The target is the copper chaperone PCu(A)C from Xanthomonas.

Target sequence: MVAASAVKPVACVPQWRDGWVRLPPSPAMPMAAGFGRLHNPCAHTLTVVSARSPAFAEVSLHETTLRAGVSRMREVDALPLAPGNDALLQPGGLHLMLMQPTQPLREGVRLPVTFVLDDGRQVQAELQVRAGKP

Starting minibinder sequence: MEVKIEFDKDGKYFLFEMRLSDNLYAKFWISNEGDNLKVSVFVFEKIGGKWYERRYDLTVEKDKDPSNPYTSFTFTVNQ

Backbone model:
């Protein structure tokens, strides 16, 4: 008898790397910013619509843009990733807003984060806490 | 240096940081509290290879013009 094994295709999803969060400058500050890189290895657009983490009460995507000498900050409802492109989450630009830590944040700790796509697929990622000073 | 910042009037929280020069870095923590914003600014200055921190806490009155969907303010960083 020949036993057949089923191999499920690996879904083409965004790839996350270099995730980090800057330690808040004061424990009285109930929020932090998260950074990293999302890469779309696929031949079609992938769209991130939300993120979550058990390490925080709320996670959202935010963006800072510079226009005519003014830094504008807004919440991002959807982050499309064109085929082969990266979204760079970095200080002064696109970032995760991380509200109300549910655990103490200390340098070197790795925190889980999950990105959610517009089709409901979920991507597991992590953030490493870094020192709060530049 | 002058930092000009704009954000949605109905937004609840914003974090923003930027490098102002090789030796000067600023972080802005903004909380929407009704008619006012609470803004904490952390200015980091590098002197002799070491970073020093200063903190400023501001209460900013929101722009009352209903045709303007943004709140804005300006912060001057002195060295």
């Amino acid at each position: 008898m020949v036993a057949a094994s089923a191999v499920k295709p690996v879904a083409c999803v965004p790839q996350w790397r270099d995730g980090w969060v800057r330690l808040p400058p004061s424990p009285a500050m109930p929020m932090a910013a998260g950074f990293g890189r999302l890469h779309n290895p696929c031949a079609h657009t992938l769209t991130v619509v939300s993120a979550r983490s058990p390490a925080f009460a709320e996670v959202s995507l935010h963006e800072t843009t510079l226009r005519a000498g003014v830094s504008r900050m807004r919440e991002v409802d959807a982050l499309p990733l064109a085929p082969g492109n990266d979204a760079l989450l970095q200080p002064g630009g696109l970032h995760l807003m991380l509200m109300q830590p549910t655990q103490p944040l200390r340098e070197g700790v790795r925190l889980p984060v999950t990105f959610v796509l517009d089709d409901g697929r979920q991507v597991q990622a992590e953030l490493q806490v870094r020192a709060g000073k530049p | 240096m002058e930092v000009k910042i704009e954000f949605d009037k109905d937004g609840k929280y914003f974090l923003f940081e930027m490098r102002l020069s090789d030796n000067l870095y600023a972080k802005f923590w903004i909380s929407n509290e009704g008619d006012n914003l609470k803004v904490s600014v952390f200015v980091f200055e590098k002197i002799g290879g070491k970073w020093y921190e200063r903190r400023y806490d501001l209460t900013v009155e929101k722009d009352k013009d209903p045709s303007n969907p943004y709140t804005s303010f300006t912060f001057t960083v002195n060295q």

All structures and binding changes here are computed predictions, unconfirmed by measurement.

## Variant 1

We change binder Met18 to Lys and Trp29 to Asn. Met18 has no steady target contact, while Trp29 rests against target Pro24, Pro25, Met29 and Met31. The predicted verdict is a gain over the start, and both substitutions carry forward.

Asn29 keeps only the methionine contacts, and Lys18 finds no steady partner, so the contacts do not explain the gain.

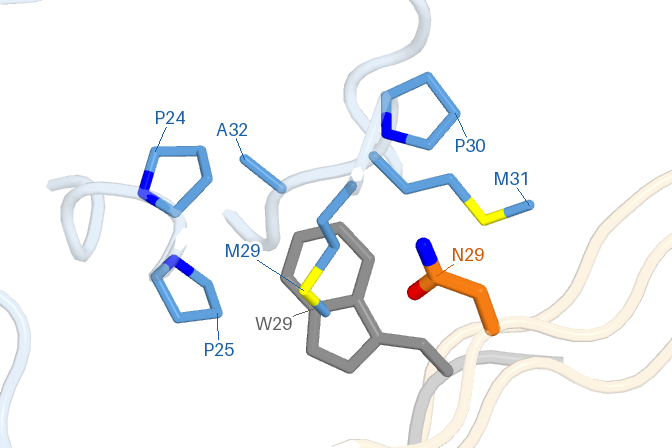
Trp29 to Asn, with the old side chain gray, the new one orange, and target residues including Pro25, Met29 and Met31 blue. These views use one predicted model apiece and draw its polar contacts as dashes; the text counts only contacts that most of the models share.

## Variant 2

Next come binder Tyr25 to Ile and Ile30 to Gln. Tyr25 lies against target Pro134, and Ile30 grazes target Met31 and Met73. With both applied, predicted binding falls below the best design so far.

Ile25 still meets Pro134, while Gln30 grazes only Met31. Losing either the aromatic ring or a nonpolar strand residue may be responsible.

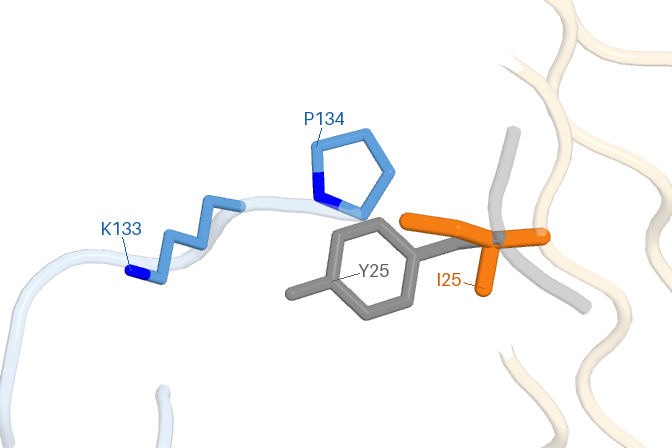
Tyr25 to Ile, with target Lys133 and Pro134.

## Variant 3

Binder Lys12 to Tyr accompanies Leu15 to Glu. Lys12 brushes target Glu58 from a loop, and Leu15 sits against target Met31, Ala32 and Met97. The prediction marks this as a far worse binder than the best design so far.

No reliable bound arrangement emerges. Burying a carboxylate in that nonpolar patch is a likely cost, though Tyr12 may contribute.

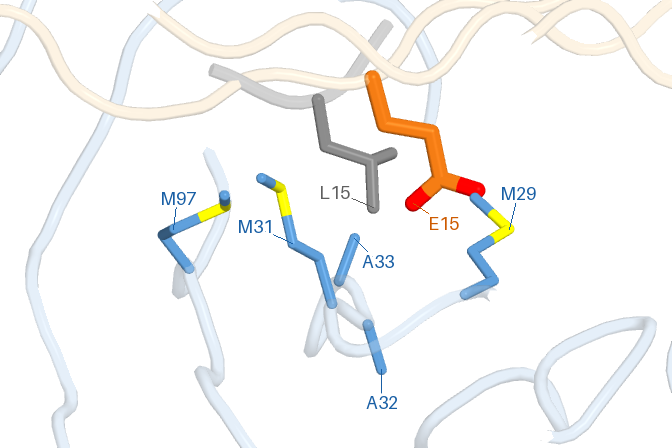
Leu15 to Glu overlaid on the earlier pose, with target Met31, Ala32 and Met97.

## Variant 4

We change binder Glu17 to Val and Phe42 to Leu. Glu17 forms a salt bridge with target Arg22, and Phe42 touches target Met29. This mutant is expected to bind far less tightly than the best design so far.

Its placement is uncertain, but valine cannot pair with arginine's charge, which plausibly contributes.

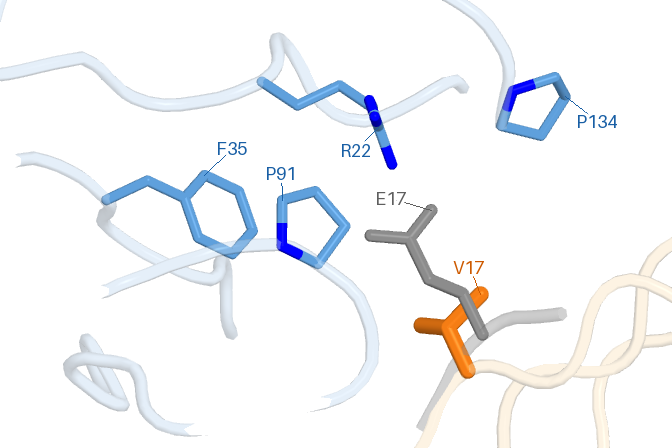
Glu17 to Val, with target Arg22 and Phe35.

## Variant 5

Here the binder substitutions are Phe7 to Ile and Phe16 to Val. Both rings contact target Met73, and Phe16 also reaches target Thr64 and Ser71. This form is predicted to perform far worse than the best design so far.

No dependable pose results. Shrinking both side chains to beta-branched ones may spoil the fit around Met73.

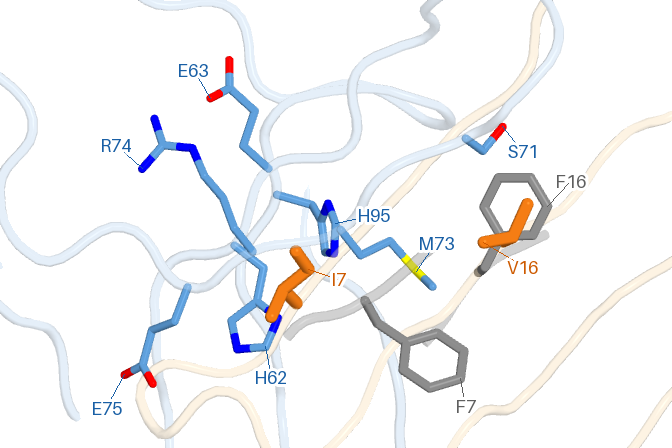
Phe7 to Ile and Phe16 to Val overlaid on the earlier pose, with target His62, Ser71 and Met73.

## Variant 6

Let's consider binder Phe16 to Tyr and Phe42 to Val. Phe16 covers target Thr64, Ser71 and Met73, and Phe42 meets target Met29. Predicted binding is about unchanged, so variant 1 remains the best design so far.

Both replacements keep those contacts, and Tyr16 adds a hydrogen bond to Ser71. That bond may merely repay the cost of removing water from the hydroxyl.

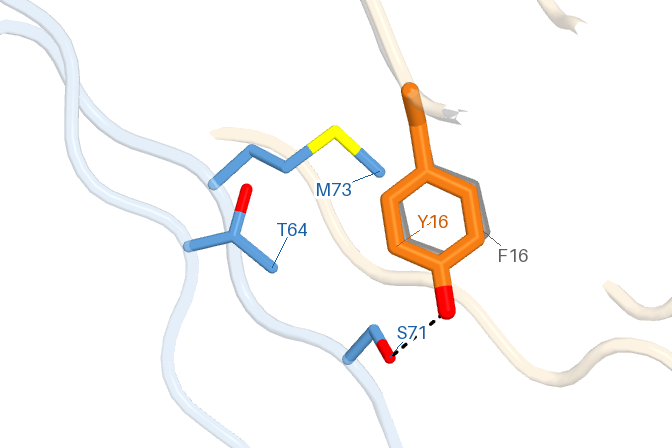
Phe16 to Tyr, with target Thr64, Ser71 and Met73.

## Variant 7

We change binder Phe44 to Gln and Tyr70 to Asp. Phe44 contacts target Pro25 and Pro134, while Tyr70 lies against target Arg72. The computed verdict is a large loss against the best design so far.

The complex cannot be modelled confidently. Aromatic faces suit both proline rings and arginine, so either removal could matter.

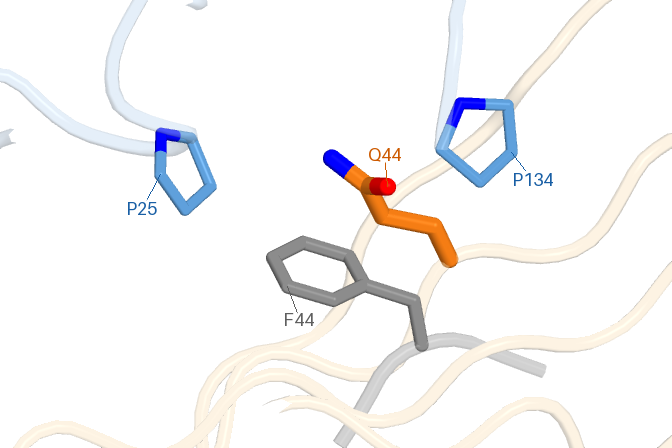
Phe44 to Gln, with target Pro25 and Pro134.

## Variant 8

Binder Lys4 to Tyr joins Tyr13 to Leu. Lys4 touches target Val70 and pairs backbones with target Ser71, while Tyr13 contacts target Met31 and Met99. With these applied, predicted binding drops far below the best design so far.

No convincing pose appears. Leucine may cover the methionines less well than a ring does, but its effect is not isolated.

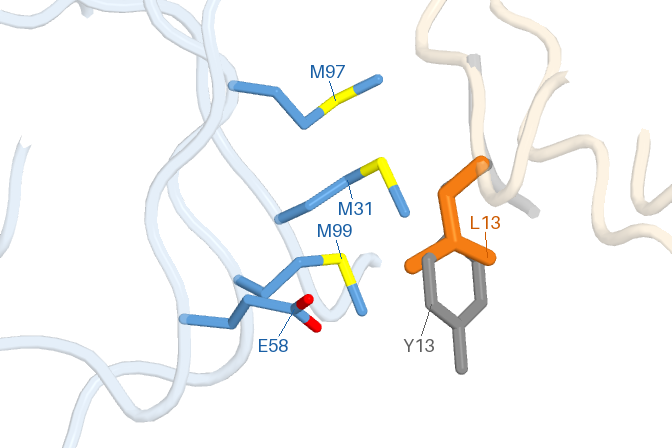
Tyr13 to Leu, with target Met31, Met97 and Met99.

## Variant 9

Next come binder Glu6 to Thr and Phe16 to Ile. On the target, Glu6 touches Val70, forms a salt bridge with Arg72 and pairs backbones with Ser71 and Met73. Phe16 covers target Thr64, Ser71 and Met73. The prediction indicates a far worse binder than the best design so far.

The binding mode is unresolved. Threonine gives up the charge pair, and isoleucine's branching near the backbone may fit poorly.

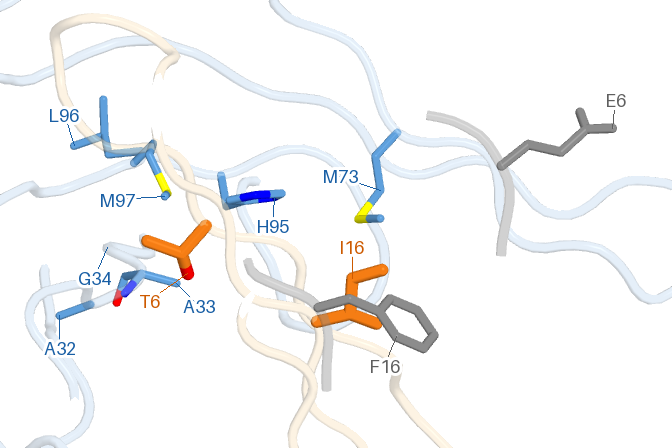
Glu6 to Thr and Phe16 to Ile overlaid on the earlier pose, with target Met73, His95 and Met97.

## Variant 10

We change binder Lys4 to Met and Arg55 to Val. Lys4 meets target Val70 and Ser71, while Arg55 skims target Ala28. This mutant is expected to bind less tightly than the best design so far.

Met4 keeps the lysine's contacts and adds target Gly69, while Val55 has no steady partner. These small shifts do not explain the loss.

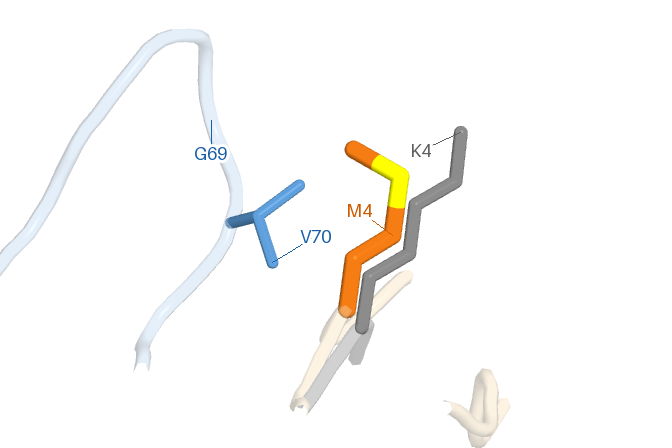
Lys4 to Met, with target Gly69 and Val70.

## Variant 11

Binder Asp10 to Lys accompanies Lys27 to Tyr. Asp10 sits in a loop without steady target contact, and Lys27 lies near target Arg22. This form is predicted to perform far better than the best design so far, and both substitutions carry forward.

Tyr27 settles against target Pro25, Met29 and Pro134 and hydrogen bonds to the backbone of target Lys133. Binder Asp8 also gains a backbone bond with target Met73. Replacing charge repulsion with aromatic packing probably helps, although Lys10, still without a partner, could act indirectly.

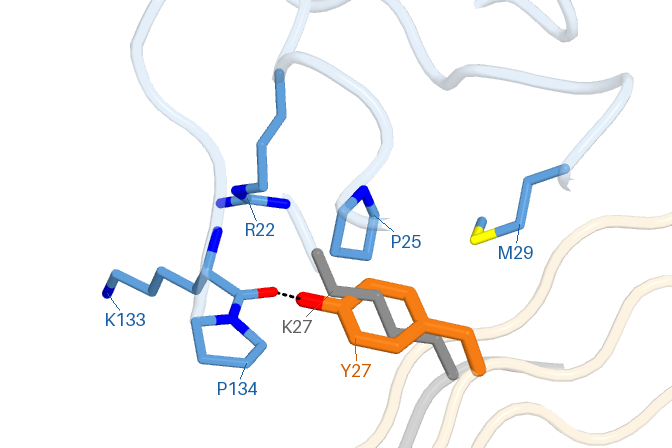
Lys27 to Tyr, with target Arg22, Pro25, Met29, Lys133 and Pro134.

## Variant 12

Let's look at binder Phe16 to Asn and Tyr70 to Glu. Phe16 rests on target Thr64, Ser71 and Met73, and Tyr70 on target Arg72. The pair greatly hurts predicted binding relative to the best design so far.

No trustworthy complex emerges. Smaller polar side chains probably cannot replace the rings' packing, even with an acid available for Arg72.

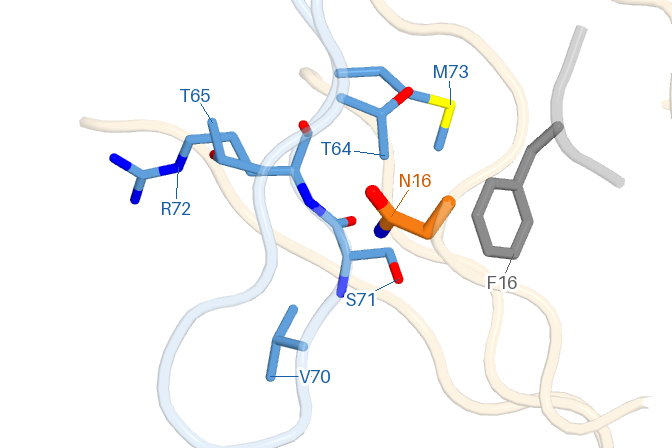
Phe16 to Asn overlaid on the earlier pose, with target Thr64, Ser71 and Met73.

## Variant 13

We change binder Lys12 to Arg and Glu17 to Tyr. The old residues form salt bridges with target Glu58 and Arg22, respectively. The predicted verdict is a large loss against the best design so far.

Arg12 keeps its bridge, but Tyr17 only leans on Arg22, and binder Tyr13 loses target Glu58 and Met97. Like variant 4, this suggests that the acid at position 17 matters.

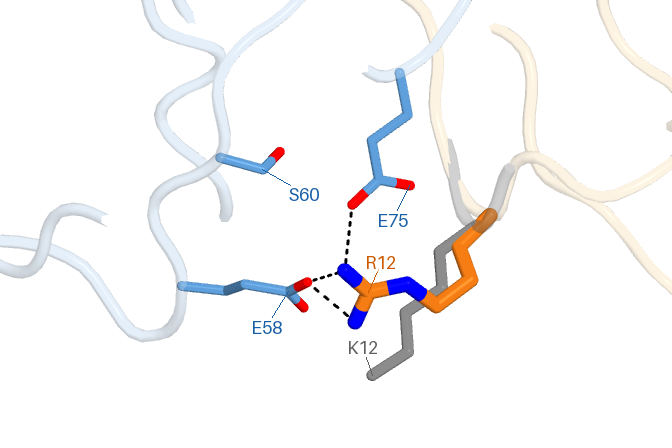
Lys12 to Arg, with target Glu58, Ser60 and Glu75.

## Variant 14

Binder Phe16 to Leu joins Asn29 to Val. Phe16 contacts target Thr64, Ser71 and Met73, and Asn29 touches target Met31. With both applied, predicted binding is roughly maintained, and variant 11 remains the best design so far.

Leu16 loses Thr64, Val29 adds target Met29 and Pro30, and binder Lys18 hydrogen bonds to Ser71. Gains and losses may balance.

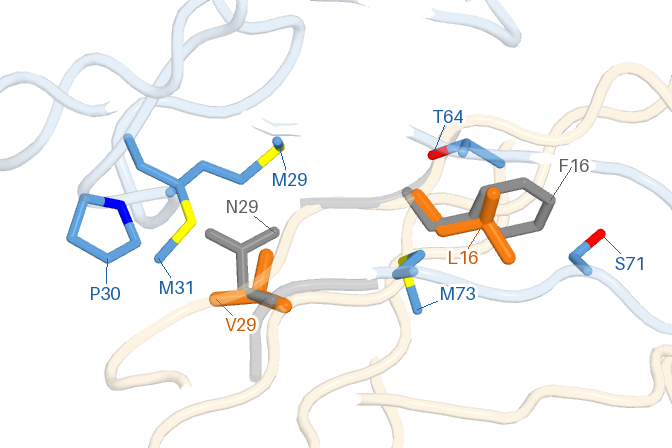
Phe16 to Leu and Asn29 to Val, with target Met29, Pro30, Met31, Thr64, Ser71 and Met73.

## Variant 15

Next come binder Phe7 to Val and Phe16 to Leu. Both rings touch target Met73, with Phe16 also on target Thr64 and Ser71. The prediction indicates a better binder than the best design so far, and both substitutions carry forward.

Val7 only grazes Met73, Leu16 holds Ser71 and Met73, and binder Lys18 again bonds to Ser71. Leucine may leave room for that bond, but the contacts do not explain the advantage over variant 14.

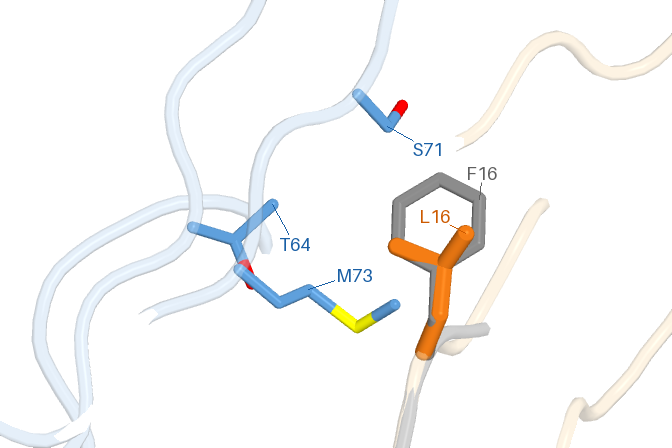
Phe16 to Leu, with target Thr64, Ser71 and Met73.

## Variant 16

We change binder Leu16 to Phe and Glu53 to Ser. Leu16 contacts target Ser71 and Met73, and Glu53 hydrogen bonds to target Ser26. This mutant is expected to bind less tightly than the best design so far.

Phe16 regains target Thr64, but Ser53 has no steady contact and binder Lys18 releases Ser71. Either lost hydrogen bond might outweigh the added packing.

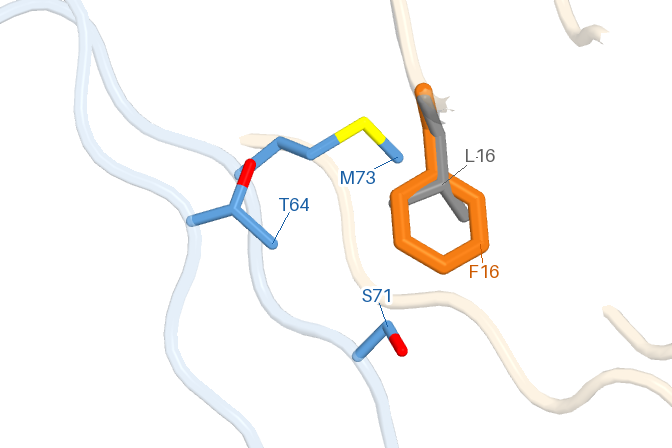
Leu16 to Phe, with target Thr64, Ser71 and Met73.

## Variant 17

Binder Tyr25 to Thr accompanies Asn29 to Val. Tyr25 touches target Lys133 and Pro134, and Asn29 touches target Met29 and Met31. This form is predicted to perform on a par with the best design so far and is not kept.

Thr25 and binder Arg19 hydrogen bond to the Pro134 backbone, and Val29 adds target Pro30. Binder Tyr27 loses Pro134, perhaps offsetting these additions.

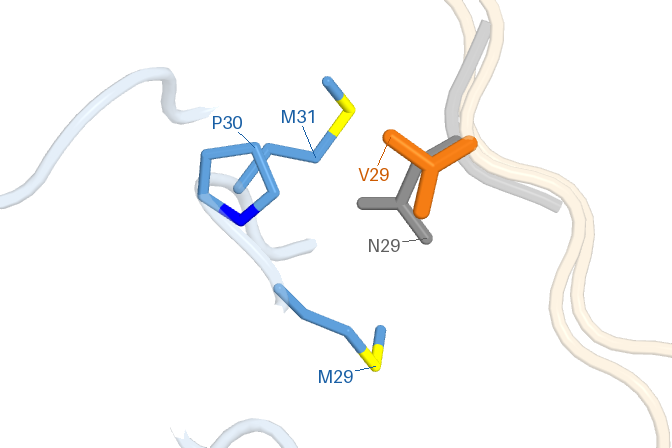
Asn29 to Val, with target Met29, Pro30 and Met31.

## What the predictions favor

Variant 15 is the overall best, with predicted binding far better than the start. It carries Phe7 to Val, Asp10 to Lys, Phe16 to Leu, Met18 to Lys, Lys27 to Tyr and Trp29 to Asn.

Final sequence: MEVKIEVDKKGKYFLLEKRLSDNLYAYFNISNEGDNLKVSVFVFEKIGGKWYERRYDLTVEKDKDPSNPYTSFTFTVNQ

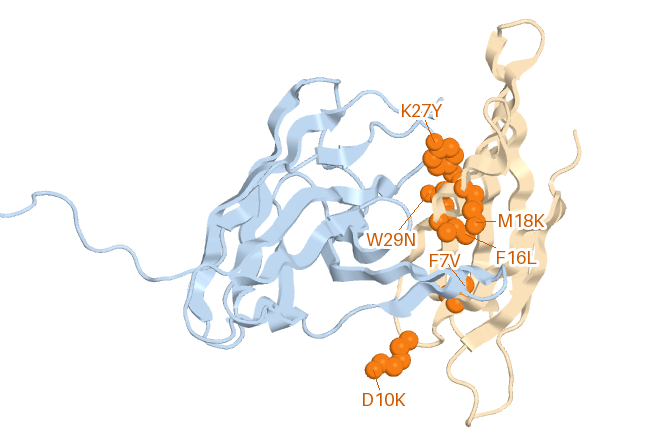
The final complex, with the target pale blue, the binder pale orange and side chains that differ from the start as orange spheres.

Because substitutions come in pairs, individual preferences are inferred. The predictions favor a binder whose first strand pairs backbones with target Ser71 and Met73 through positions 4, 6 and 8. Binder Tyr13, Phe14, Leu15 and Leu16 supply aromatic and nonpolar cover for target Met31, Met73, Met97 and Met99. Aromatics at binder positions 27 and 44 suit target Pro25 and Pro134, and another at 70 suits target Arg72. Charges are best matched, with binder Glu6, Glu17 and Lys12 facing target Arg72, Arg22 and Glu58, respectively.

Binder positions 29 and 42 tolerate smaller side chains, and position 16 accepts Leu, Phe or Tyr. The predictions argue against Val, Ile or Asn at 16, an acid at 15 or 70, a positive charge at 27, and removing the acid at 17.